# Binder edits against a short chain dehydrogenase

The target is a short chain dehydrogenase from Pseudomonadota.

Target sequence: MRGQSLAKVTGETMLQVFNIDCVGPLRVVQRLAERVAVAKGVIANVSSKMGSSEDNSSGGTYAYRAAKAGLVIVSKSMAVDLAPLGVQVITLHPGWVATDMTGNSGLIDVDTSVAGMCRVINEARDYSPGQFIAFDGKVVPY

Starting binder sequence: MPRNRLRWLRLPDGRTIIALYVVDEDGDPVSVNTVIVEPPSPDDLPYEAAALILTDDLPEGVEAWDEDLDD

Predicted structure:
Amino acid sequence: MRGQSLAKVTGETMLQVFNIDCVGPLRVVQRLAERVAVAKGVIANVSSKMGSSEDNSSGGTYAYRAAKAGLVIVSKSMAVDLAPLGVQVITLHPGWVATDMTGNSGLIDVDTSVAGMCRVINEARDYSPGQFIAFDGKVVPY
Amino acid sequence: MPRNRLRWLRLPDGRTIIALYVVDEDGDPVSVNTVIVEPPSPDDLPYEAAALILTDDLPEGVEAWDEDLDD
Repeated sequence: MRGQSLAKVTGETMLQVFNIDCVGPLRVVQRLAERVAVAKGVIANVSSKMGSSEDNSSGGTYAYRAAKAGLVIVSKSMAVDLAPLGVQVITLHPGWVATDMTGNSGLIDVDTSVAGMCRVINEARDYSPGQFIAFDGKVVPY
Repeated sequence: MPRNRLRWLRLPDGRTIIALYVVDEDGDPVSVNTVIVEPPSPDDLPYEAAALILTDDLPEGVEAWDEDLDD
């Protein structure tokens, strides 16, 4: 995730991150949508508050923010398209998790994030289709 | 170059979980981008099942397999 400042980010990095974090989710749902519809399943796309335009006061992190923002709107389209088939789609923010990837410098531990996301997934049908929900159940602005 | 992989989990209650996760250049799992949950069970997704998405230490009765999203 280094090299994502205005001065350093490249077009190649923008496309690579978008492909992994936004296009990947779309491709898996394209592949599996029919089976999920038969099962009446739930799809939870894991985005981030960094993908929220309204919440963005820090700037920077161009590739990650763009990819996660893209996932938010892509997830909303999935929700609209798949609701008639009985599939619920929600969009998650996992919190600022202390992981090896973050150098263990997050605000919450991984167990707190996972437990919270499980609760949101279990209650997925209580949310609006495609709603952007944090691990603690709070709505994340777009 | 990080890449996407799929993990399929079959739980003892018959539920299937499908997770899109990211591995780094060393092959280590670093994040999850999508989770799909398929009943038949109406029971809540247990915390321990969600924790299995990124672990190799699977409890008895849980089956898992992985594949690349891309060829």

All structures and binding outcomes here come from computation, and none has been measured.

## The binder's strands and adjoining loop

Binder N33, in the third strand, hydrogen-bonds to target D21, K68 and the I20 backbone, and pairs backbone to backbone with target V46. Would you expect N33S to loosen the binder's hold?

Prediction: No, the hold is about the same. Serine keeps only the V46 pairing, suggesting that the side-chain bonds add little. The starting binder remains the working design, the best so far and the basis for each new mutant.

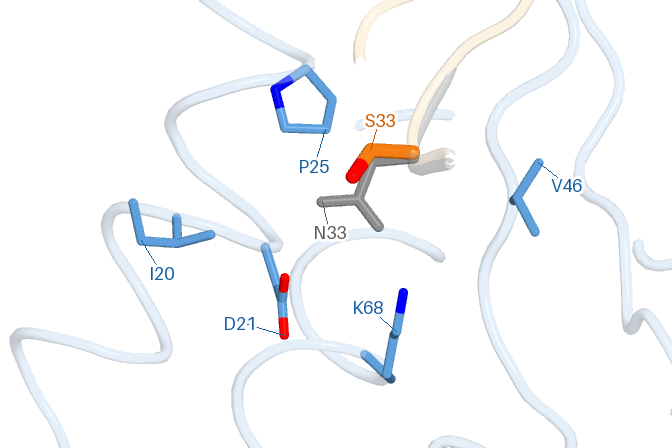
N33S near target I20, D21, V46 and K68, with the old side chain gray, the new one orange and target residues blue. Here and below, any dashes link polar atoms that lie close in one sampled model; the discussion ignores those that don't recur across predictions.

Binder N4, in the first strand, rests on target I20 and bonds to its backbone, while binder V32 grazes target V46. Does N4E/V32A strengthen or weaken the complex?

Prediction: It does neither, and is set aside. E4 stays against I20 and forms a salt bridge with target R27, while A32 still only grazes V46. Hydrogen bonds from binder N4 and N33 disappear, so gains and losses may cancel.

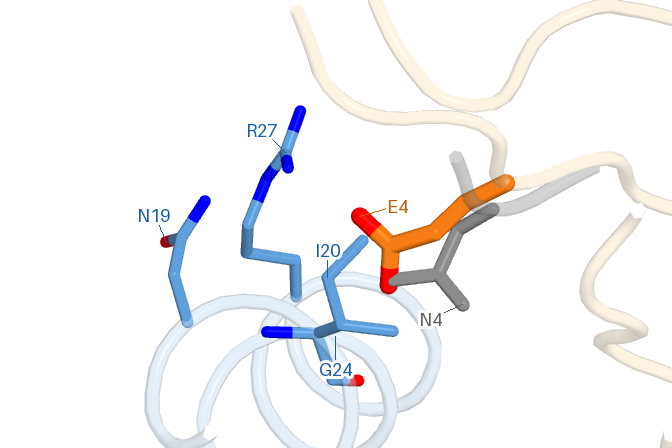
N4E beside target N19, I20, G24 and R27.

Binder P39, in the loop after the third strand, brushes target A39, K40 and G41. Is P39N a good or bad idea for binding?

Prediction: A good idea. Affinity rises, and P39N enters the working design. N39 makes a backbone hydrogen bond with target A39. Proline has a constrained backbone and no amide hydrogen, so removing it probably helps the loop settle against the target.

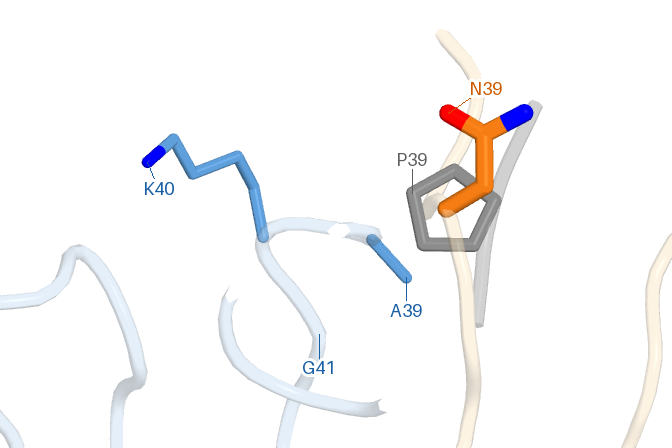
P39N beside target A39, K40 and G41.

Binder N33 still bonds to target I20, D21, V46 and K68. Would you expect N33E to loosen the hold?

Prediction: No, it hardly changes, so asparagine stays. Glutamate forms a salt bridge with target K68 but also sits near the negative D21, possibly offsetting the gain. As with serine, the backbone pairing with V46 survives and may be what counts.

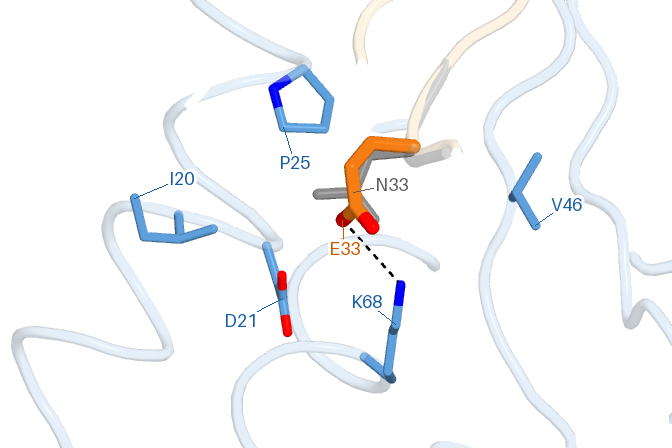
N33E among target I20, D21, V46 and K68.

## The binder's helix and tail

Binder D44, in the helix, lies against target N122 in the starting complex. Does D44E strengthen or weaken the complex?

Prediction: Neither, and the edit is dropped. The longer glutamate keeps the charge but makes only glancing contact with N122, which suggests that little depends on a close fit here.

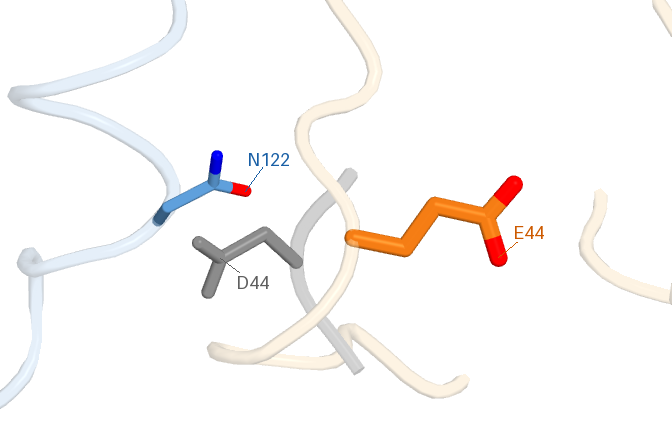
D44E next to target N122.

At the same spot beside target N122, is D44N good or bad for binding?

Prediction: Neither, really. Binding holds steady and D44 stays. Asparagine rests on N122 and bonds to it through the binder backbone, while binder L45 gains contact with target I121. The negative charge appears dispensable.

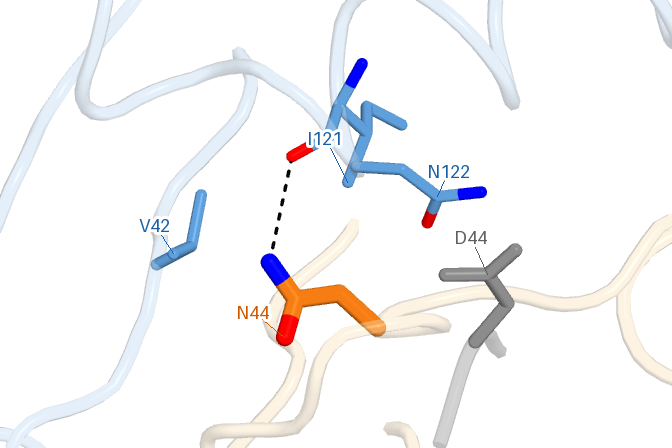
D44N near target V42, I121 and N122, with the old binder superimposed on the new pose.

Binder A51, further along the helix, just reaches target V114. Would you expect A51Y to loosen the hold?

Prediction: No, the hold is essentially unchanged, and alanine remains. Tyrosine finds no lasting contact with the target, so its ring probably buries no useful surface.

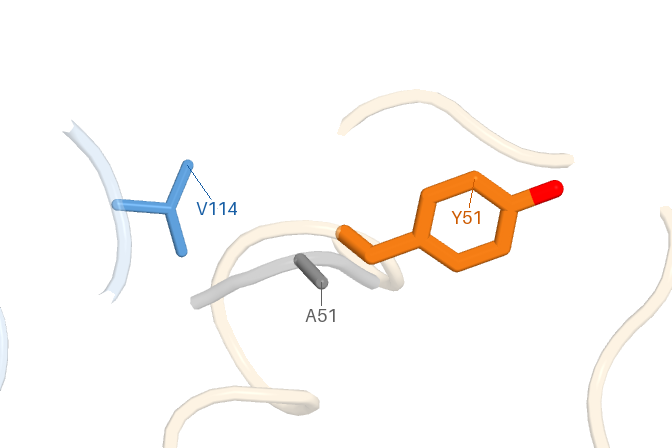
A51Y near target V114.

Starting again from that light touch on target V114, does A51E strengthen or weaken the complex?

Prediction: It does neither, and is not kept. Glutamate comes close to the like-charged target D111 without an evident penalty. Tolerance of both a ring and an acid suggests that this position has room at the interface's edge.

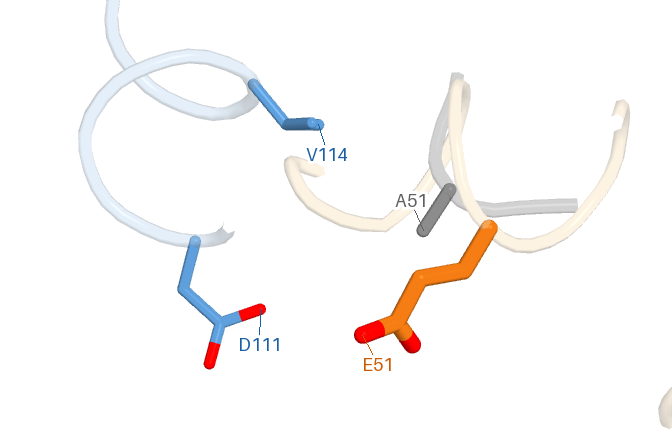
A51E near target D111 and V114.

Binder L69, in the tail, lies across target G24, R27 and V28. Is L69I a good or bad idea for binding?

Prediction: Neither. Affinity stays about level and leucine is retained. Isoleucine touches only V28, and binder T34 loses its own contact with that residue. A smaller hydrophobic footprint from the tail seems sufficient.

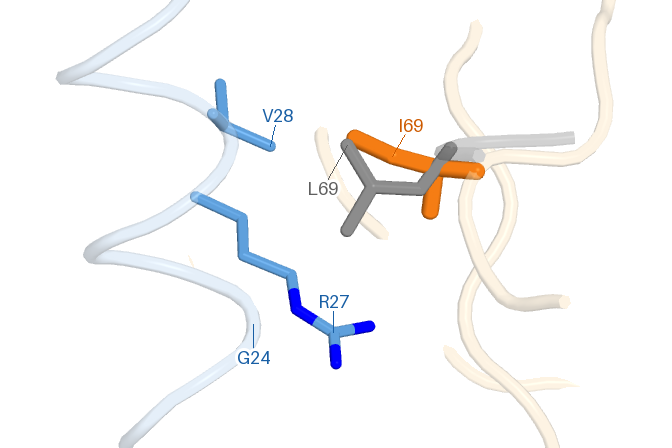
L69I beside target G24, R27 and V28.

## Around target V42, V114 and N122

Binder V37, in the third strand, pairs with the backbone of target V42. Would you expect V37F to loosen the hold?

Prediction: No, it is much the same, so valine stays. Phenylalanine preserves the pairing and reaches target I121. Binder I36 and Y47 gain contacts too, but binder L45 loses its backbone bond to target N122. The extra packing brings no clear net benefit.

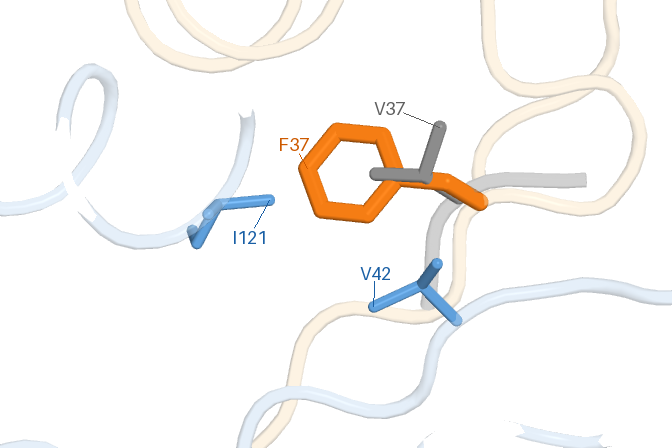
V37F beside target V42 and I121.

Binder N4 bonds to the backbone of target I20, and the backbone of binder L45, in the helix, bonds to target N122. Does N4Q/L45D strengthen or weaken the complex?

Prediction: It strengthens it, and both edits join the working design. Q4 rests against I20, while D45 only skims N122. Elsewhere, binder P2 meets target I20, binder T16 bonds to target R35 and binder V35 reaches target I121, though other contacts vanish. These adjustments may explain the gain, but neither edit can be credited alone.

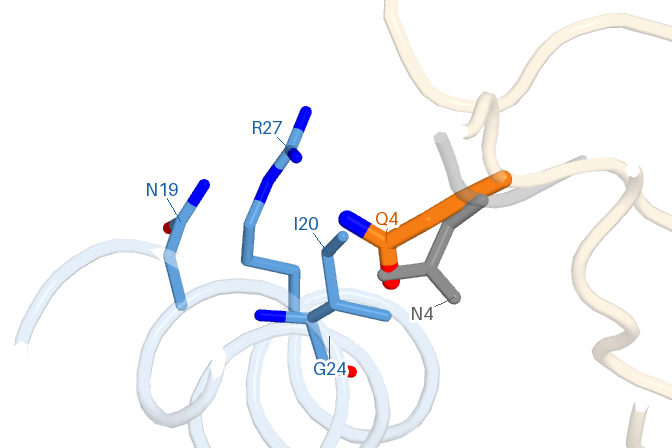
N4Q beside target N19, I20, G24 and R27.

Binder N39 now makes backbone hydrogen bonds with target A39 and K40. Is N39R good or bad for binding?

Prediction: Neither, really. Binding holds steady and N39 remains. Arginine loses those bonds and only brushes the site, while binder L54 gains contact with target V114. The earlier benefit may therefore owe more to removing proline than to a particular hydrogen bond.

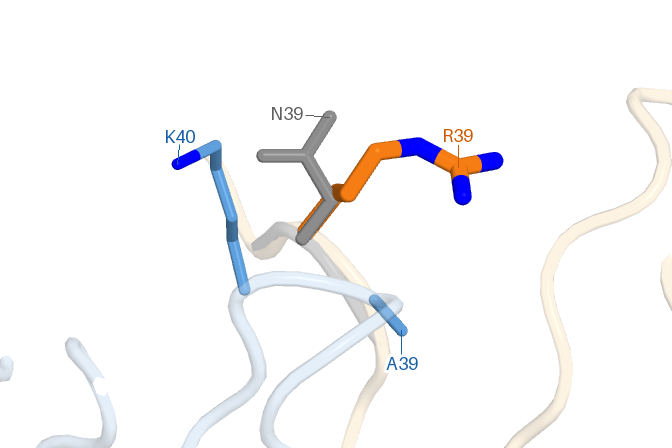
N39R beside target A39 and K40.

Binder I53, in the helix, has no consistent contact with the target. Would you expect I53L to loosen the hold?

Prediction: No, it tightens it, and I53L is carried forward. Leucine settles against target V114. Binder D45 and E48 now bond to target N122, and E48 also lies on target C118, although some other contacts are lost. Leucine branches further from the backbone and suits helices better than isoleucine, which may help seat this helix on the target's.

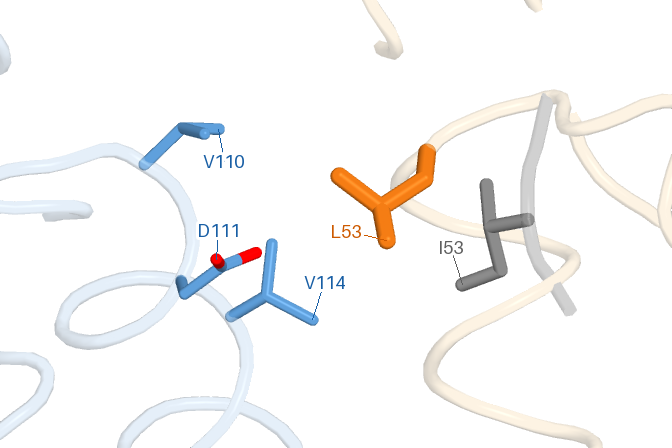
I53L near target V110, D111 and V114.

Binder S41, in a loop, grazes target N122, while binder E48 bonds to N122 and rests on target C118. Does S41V/E48A strengthen or weaken the complex?

Prediction: It weakens it, and both edits are discarded. V41 still only grazes N122, and A48 scarcely reaches C118. Losing glutamate's reach and hydrogen bond is a plausible cause, though valine's share cannot be separated.

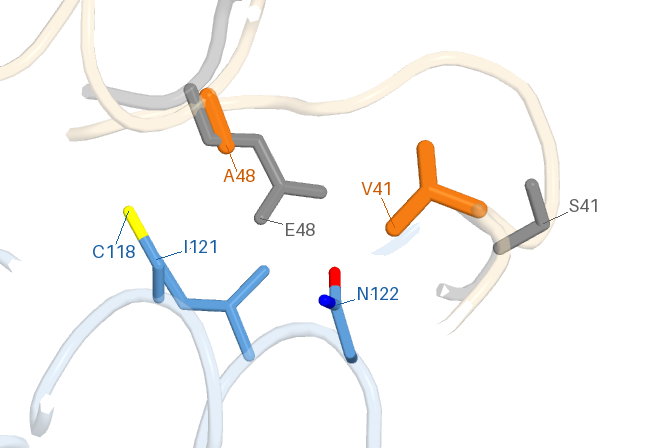
E48A and S41V near target C118, I121 and N122.

## The binder's sheet

Binder L20, in the second strand, sits against target G24, P25 and V28. Is L20W a good or bad idea for binding?

Prediction: A bad idea. Binding drops sharply, and leucine stays. The mutant yields no reliable bound arrangement, so its contacts cannot be described. Leucine lies close to the target helix, where glycine offers no side chain, and tryptophan is probably too bulky for that fit.

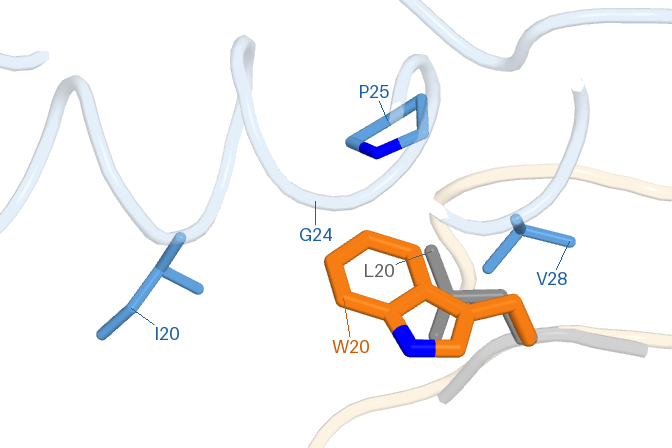
L20W with target I20, G24, P25 and V28.

Binder V37 pairs with target V42 and by now also touches target I121. Would you expect V37L to loosen the hold?

Prediction: No, the hold is about the same, and valine is kept. Leucine maintains both interactions while contacts elsewhere shuffle. Valine, leucine and phenylalanine all preserve the backbone pairing, which likely matters more than side-chain size.

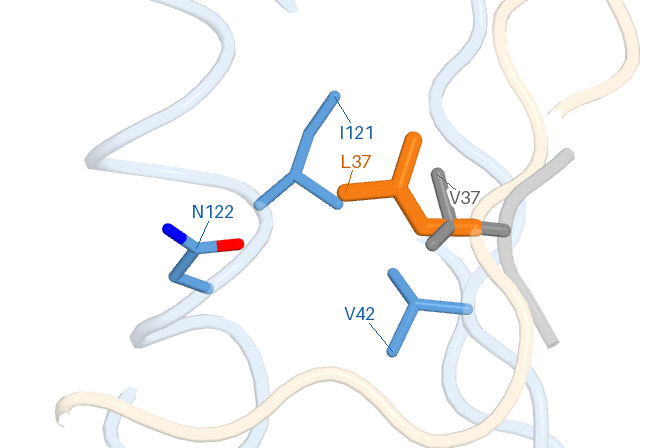
V37L beside target V42, I121 and N122.

Binder L6, in the first strand, presses against target V28. Does L6P strengthen or weaken the complex?

Prediction: It weakens it greatly, and is rejected. Proline makes no stable target contact, the binder shifts, and binder D45 and E48 lose their bonds to target N122. Besides removing a hydrophobic contact, proline probably distorts the sheet, which could explain such distant effects.

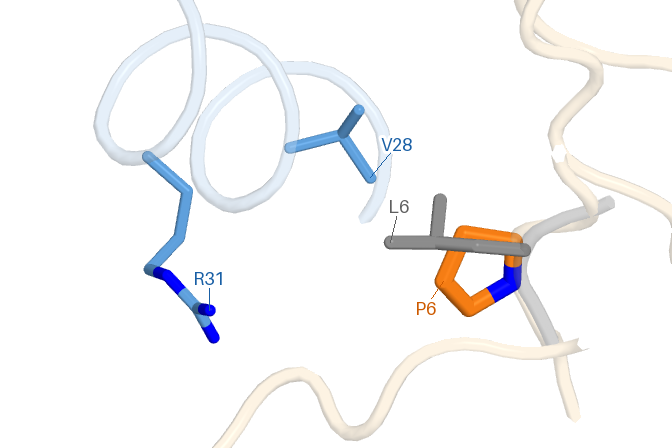
L6P near target V28 and R31.

Binder L20 covers target G24, P25 and V28, while binder E38, in the third strand, forms a salt bridge with target R35 and touches target A39. Is L20D/E38W good or bad for binding?

Prediction: Bad. Affinity falls steeply, and neither edit is kept. D20 retains only V28. W38 lies on target R35, V36 and A39 but gives up the salt bridge. Placing a charge against a nonpolar patch is a likely cost, consistent with position 20's sensitivity to tryptophan, but E38W is not tested alone.

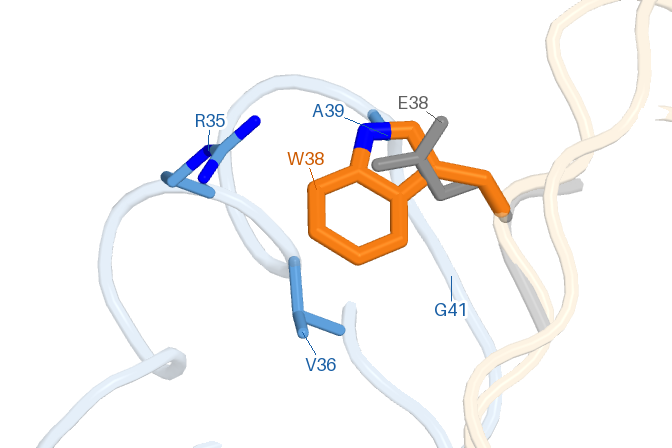
E38W beside target R35, V36, A39 and G41.

Binder E67, in the fourth strand, forms a salt bridge with target R31. Would you expect E67R to loosen the hold?

Prediction: No, it is roughly unchanged, and glutamate stays. Arginine puts a positive charge near R31, and contacts rearrange elsewhere. The contacts do not explain this tolerance, though surrounding water may screen the charges.

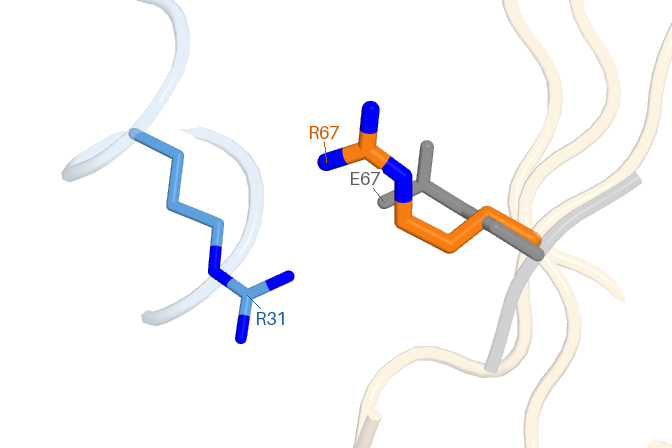
E67R next to target R31.

## What this target wants

The best design overall carries N4Q/P39N/L45D/I53L and is predicted to bind far better than the starting binder, with a confidently modelled interface.

Final binder sequence: MPRQRLRWLRLPDGRTIIALYVVDEDGDPVSVNTVIVENPSPDDDPYEAAALLLTDDLPEGVEAWDEDLDD

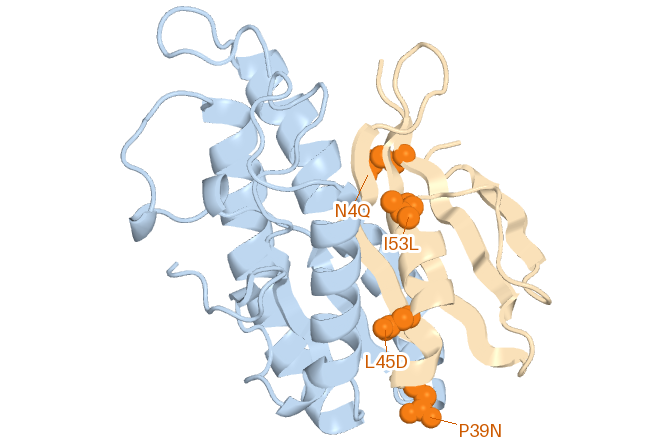
The whole final complex, with the target pale blue, the binder pale orange and side chains that differ from the start as orange spheres.

The predictions favor a closely fitting hydrophobic face against the target helix bearing G24, P25, V28 and L32. Binder L6 and L20 appear central, with W8 and I18 alongside, although those two are never varied. Leucine suits both central positions. Avoid proline at 6, and a bulky ring or, probably, a charge at 20.

They also favor keeping the backbone pairing of binder N33, V35 and V37 with target V46, A44 and V42. Position 33 accepts several polar side chains, and 37 several hydrophobic ones. The loop at 39 does better without proline.

On the binder helix, the predictions favor leucine at 53 against target V114 and, less certainly, glutamate at 48 reaching target C118 and N122. Q4 and D45 are supported only as a pair. The edits at binder 44, 51, 67 and 69 make little computed difference, so preserving the hydrophobic fit and strand pairing takes priority over adding bulk or charge pairs at the edges.